Q: What are the two sequences?

A: The target is the rRNA maturation RNase YbeY from Armatimonas sp., possibly one domain of it: MSVVIVTDDEIHALNAQWRGKDKPTDVLSWPQSEPDAPLSAYLGDVVISRDTAERQATARGWALEDELALLLVHGILHLLGHEDDSEAGSKKMKVIERRILGKPLDPLP

The starting nanobody, numbered sequentially along its chain, is: QVQLQESGGGLVQAGGSLRLSCAASGSSISDYIAGWYRQAPGKQREFVAISNDRVEIYAGSVKGRFTISRDNAKNTVYLQMNSLEPEDTAVYYCNVKNRNGMYWGQGTQVTVSA

Q: Where is the site?

A: It spans a target helix carrying Ala13, Leu14, Gln17 and Trp18, strand residues including Trp30 and Asp45, and nearby loops. All structures and outcomes here come from prediction, not measurement. Each variant is compared with the reference, the best design so far.

Q: Does binding get worse or better with Y32L/K97I/R99G?

A: Much worse, most likely. Binder Tyr32 starts with a backbone hydrogen bond to target Gln17, Lys97 rests on target Trp18 and Trp30, and Arg99 only grazes the surface. The variant has no reliable pose, and no single edit can be blamed.

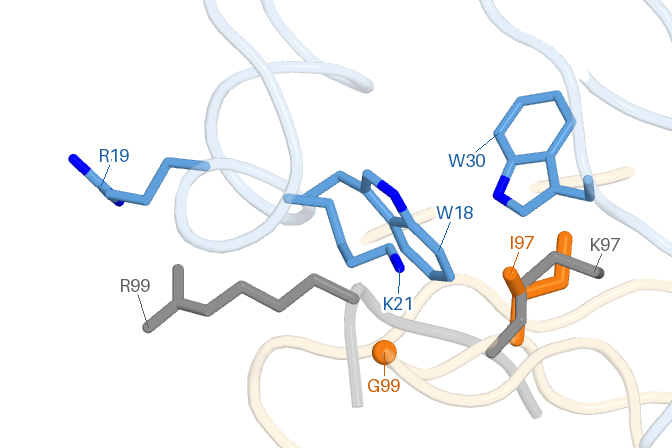
K97I and R99G near target Trp18, Arg19 and Trp30, with old side chains gray, new ones orange and target residues blue. These views use one predicted model apiece and draw its polar contacts as dashes; the description keeps to bonds found in a majority of the models.

Q: Should I29Q/D53Q/K97S be avoided?

A: Yes, predicted binding drops, and the pose is uncertain. Binder Ile29 and Asp53 have no lasting target contact to lose, which casts suspicion on replacing Lys97.

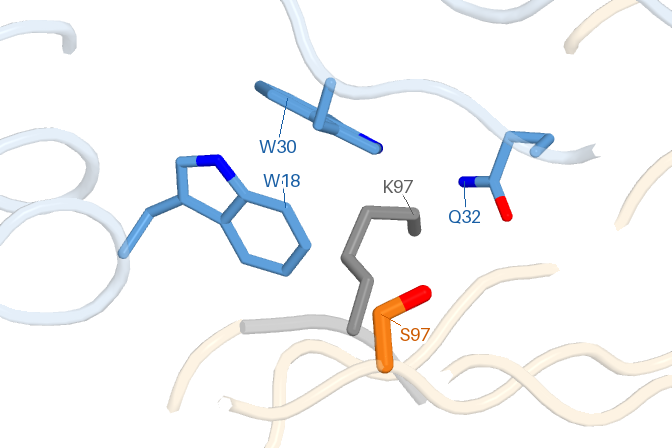
K97S near target Trp18, Trp30 and Gln32.

Q: Should I expect I33L to boost binding?

A: No, expect no change. In CDR1, leucine keeps contact with target Leu14 and Gln17 and trades Trp18 for Trp30. This largely hydrophobic patch seems to accept either shape.

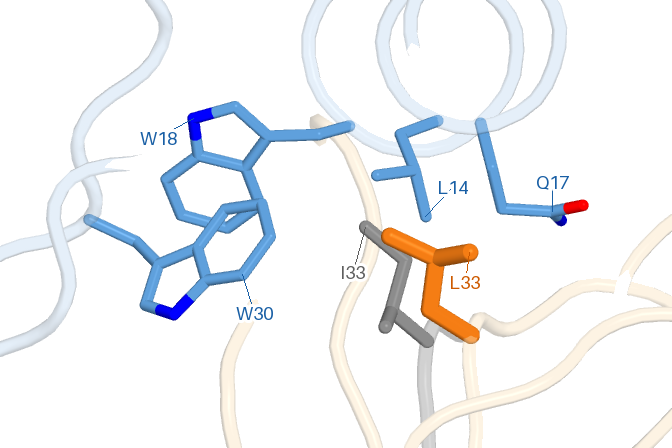
I33L among target Leu14, Gln17, Trp18 and Trp30.

Q: Is D31S/R99I/M102S worse or better?

A: Better, most likely, and it becomes the reference. In CDR3, Ile99 and Ser102 settle against target Trp18 and Gln32 respectively, replacing glancing contacts, while binder Ser31 stays peripheral. Binder Asn95 and Trp104 gain hydrogen bonds to target Gln32. The smaller residue at 102 may make room for this, but the edits share the credit.

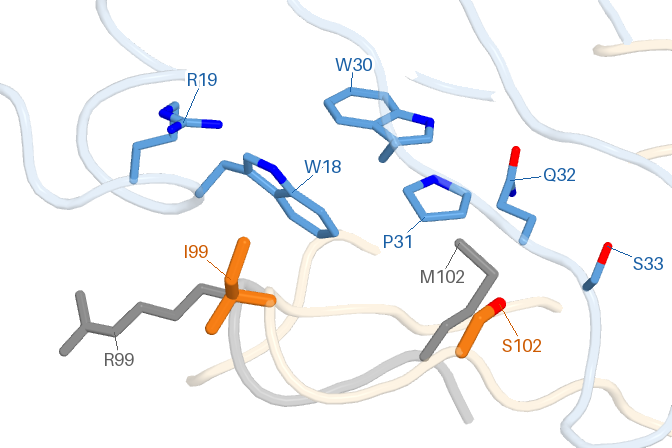
M102S and R99I near target Trp18, Trp30 and Gln32.

Q: Should K97E be avoided?

A: Yes, predicted binding drops sharply, and no dependable pose remains. Binder Lys97 lies against target Trp18, Trp30 and Gln32. A long, positive side chain suits electron-rich aromatic rings, and the shorter, negative glutamate probably cannot substitute.

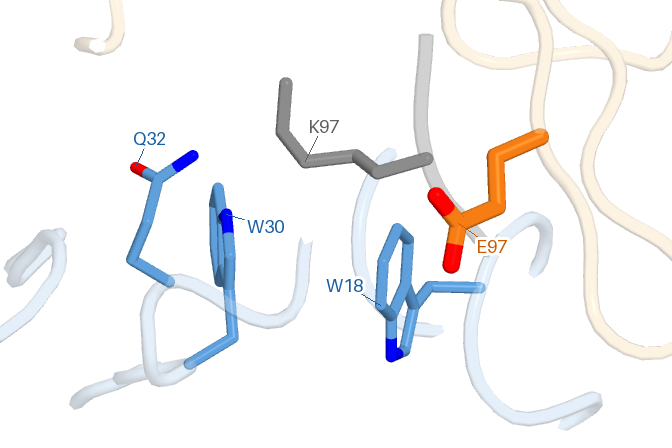
K97E beside target Trp18, Trp30 and Gln32.

Q: Should I expect a boost from V55Y?

A: No, expect a decline. Valine in CDR2 fits against target Glu10, Ala13 and Leu14. Tyrosine reaches Asp9 but leaves Leu14, and binder Asn52 and Arg54 lose contacts with target Ala13. The ring may be too bulky for this helix face.

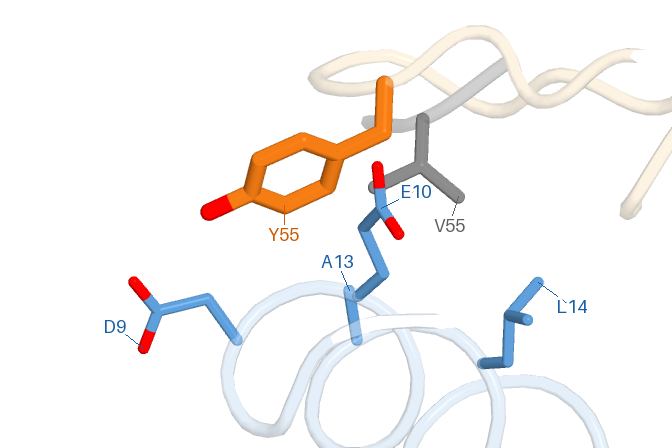
V55Y near target Asp9, Glu10, Ala13 and Leu14.

Q: Which way does binding go with K97F/N98D/I99G?

A: Sharply down, most likely, with no trustworthy pose. The edits replace binder Lys97 and both following residues near target Trp18. Losing the lysine is a plausible cause, since changing it alone also undoes the predicted pose.

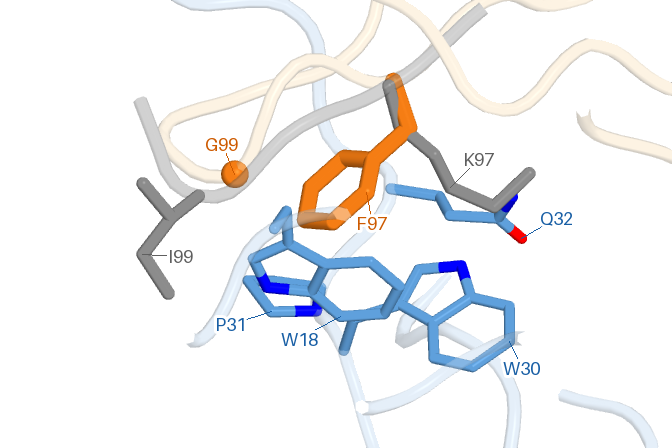
K97F and I99G near target Trp18, Trp30 and Gln32.

Q: Should I33Q/E56V/I99F be avoided?

A: Yes, predicted binding falls steeply, and the pose is unresolved. Binder Ile33 sits among target Leu14, Gln17, Trp18 and Trp30, where polar glutamine may fit poorly. Binder Glu56 is marginal and Ile99 touches target Trp18, but neither edit can be ruled out.

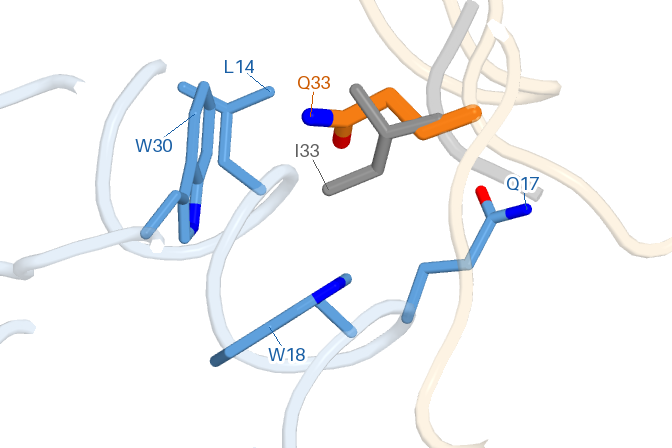
I33Q among target Leu14, Gln17, Trp18 and Trp30.

Q: Should I expect S30N to help?

A: No, expect no change. Either residue at this CDR1 position only brushes target Gln17, although binder Ser31 gains a backbone hydrogen bond to it.

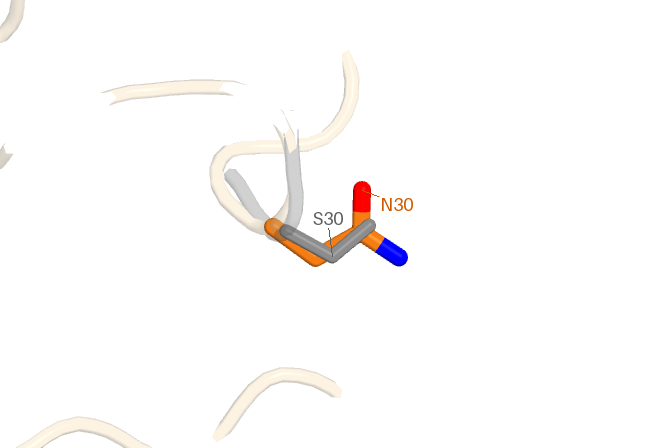
S30N, with no target residue close enough to be drawn.

Q: Is binding worse or better with I99M?

A: Most likely neither. Methionine rests on target Trp18 as isoleucine does, one hydrophobic side chain standing in for another.

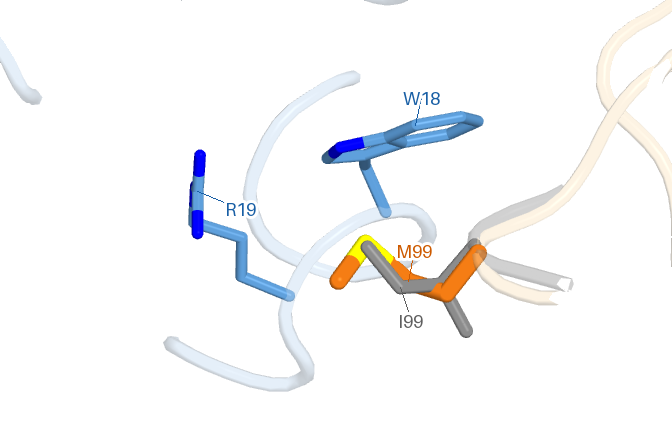
I99M near target Trp18 and Arg19.

Q: Should N52G be avoided?

A: No, it boosts predicted binding and becomes the reference. Binder Asn52 hydrogen-bonds to target Gln17 and the backbone of Ala13. Glycine gives up both bonds, but the backbones of binder Ser31 and Asp53 now bond to target Gln17. Removing the side chain may let the loops fit around that glutamine.

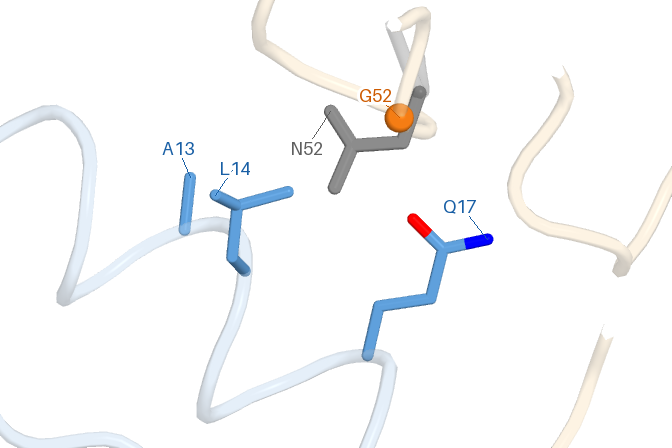
N52G near target Ala13, Leu14 and Gln17.

Q: Should I expect D53K to boost binding?

A: No, expect no change. Lysine packs less against target Gln17 but keeps the hydrogen bond. That bond uses the binder's backbone, which may explain why reversing the charge matters little.

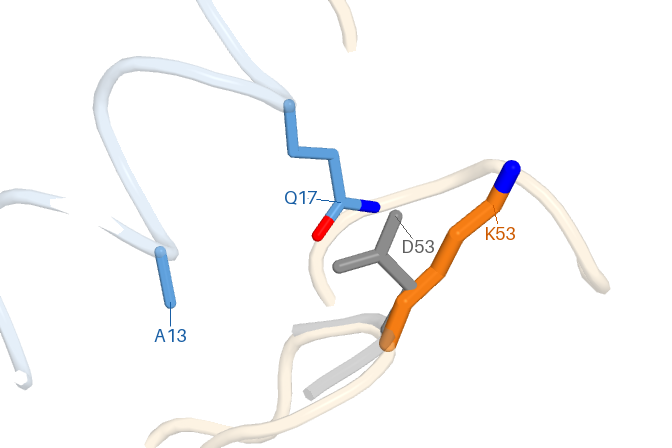
D53K near target Ala13 and Gln17.

Q: Does I50S make binding worse or better?

A: Worse, most likely. Serine in CDR2 still touches target Trp30, but binder Ile33 loses target Trp18 and binder Asn95 loses its bond to target Gln32. Isoleucine's hydrophobic bulk probably supports the surrounding fit.

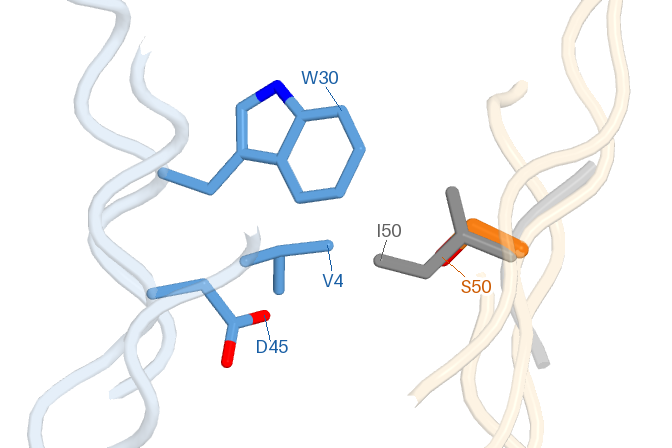
I50S near target Val4, Trp30 and Asp45.

Q: Should Y32R be avoided?

A: Yes, predicted binding drops. The backbone hydrogen bond from this position to target Gln17 disappears, and binder Ile99 comes off target Trp18. Arginine may hold CDR1 in a less suitable shape.

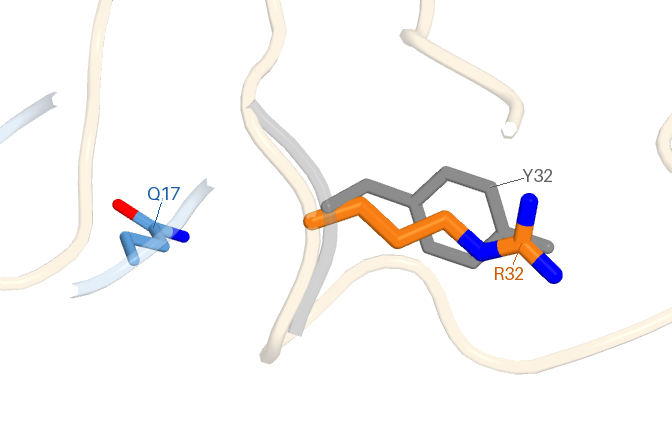
Y32R near target Gln17.

Q: Should I expect a gain from I99G?

A: No, expect no change. Glycine nearly abandons target Trp18, so binder Ile99's packing seems dispensable. That makes it an unlikely explanation for the gain from D31S/R99I/M102S.

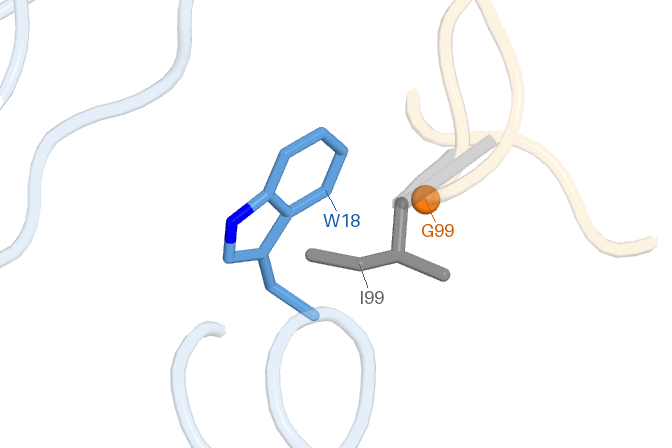
I99G near target Trp18.

Q: Is Y32L/R54Y/V55T worse or better?

A: Much worse, most likely. Binder Leu32 keeps the backbone bond to target Gln17, but Tyr54 loses arginine's salt bridge to target Asp22, and Thr55 leaves target Glu10. The pose shifts, and binder Tyr37 loses hydrogen bonds to target Gln32 and Asp45. The edits' separate effects are unknown.

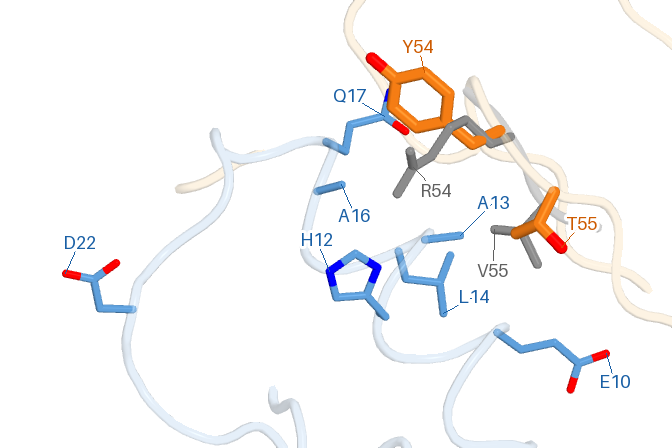
V55T and R54Y near target Glu10, Ala13, Leu14, Ala16 and Asp22.

Q: Should I50E/N98S/I99A be avoided?

A: Yes, predicted binding drops sharply. Binder Glu50 still touches target Trp30 but brings negative charge close to target Asp45. Binder Ser98 and Ala99 only skim target Trp18. Since position 99 tolerates even glycine, repulsion at 50 is the leading suspect, though it isn't tested alone.

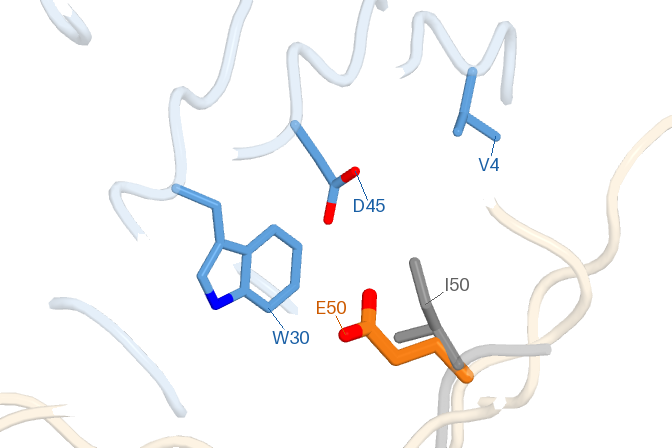
I50E near target Val4, Trp30 and Asp45.

Q: Which design is best overall?

A: The one carrying D31S/N52G/R99I/M102S. It is predicted to bind far better than the start, with moderate confidence in its interface. Its sequence is: QVQLQESGGGLVQAGGSLRLSCAASGSSISSYIAGWYRQAPGKQREFVAISGDRVEIYAGSVKGRFTISRDNAKNTVYLQMNSLEPEDTAVYYCNVKNINGSYWGQGTQVTVSA

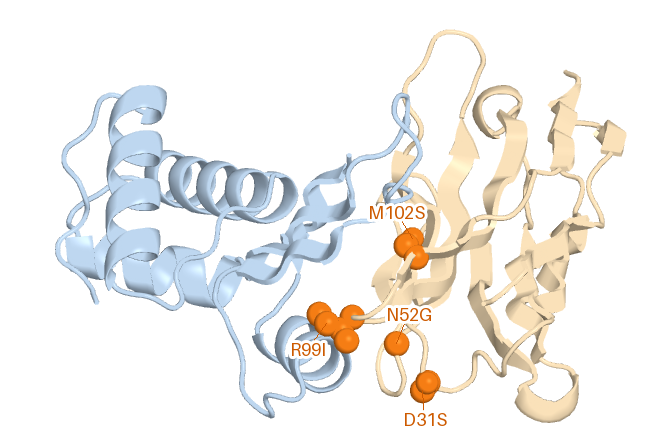
The final complex, with the target pale blue, the binder pale orange and side chains that differ from the start as orange spheres.

Q: What does this target want from a binder?

A: Around target Trp18 and Trp30, the predictions favor lysine at binder position 97, isoleucine or leucine at 33, and isoleucine at 50. Along the target helix, they favor compact valine at 55, tyrosine at 32, and glycine at 52, with backbone hydrogen bonds surrounding target Gln17.

Binder Asn95, Ser102 and Trp104 gather around target Gln32, and binder Arg54 pairs with target Asp22. Framework Tyr37, Arg45 and Phe47 cover target Asp45, Tyr42 and Ser2 respectively, though no edit tests them. Binder positions 30, 53 and 99 tolerate the single edits tried.

The predictions argue against replacing Lys97, placing a small polar or acidic residue at 50, putting a bulky ring at 55, or using arginine at 32.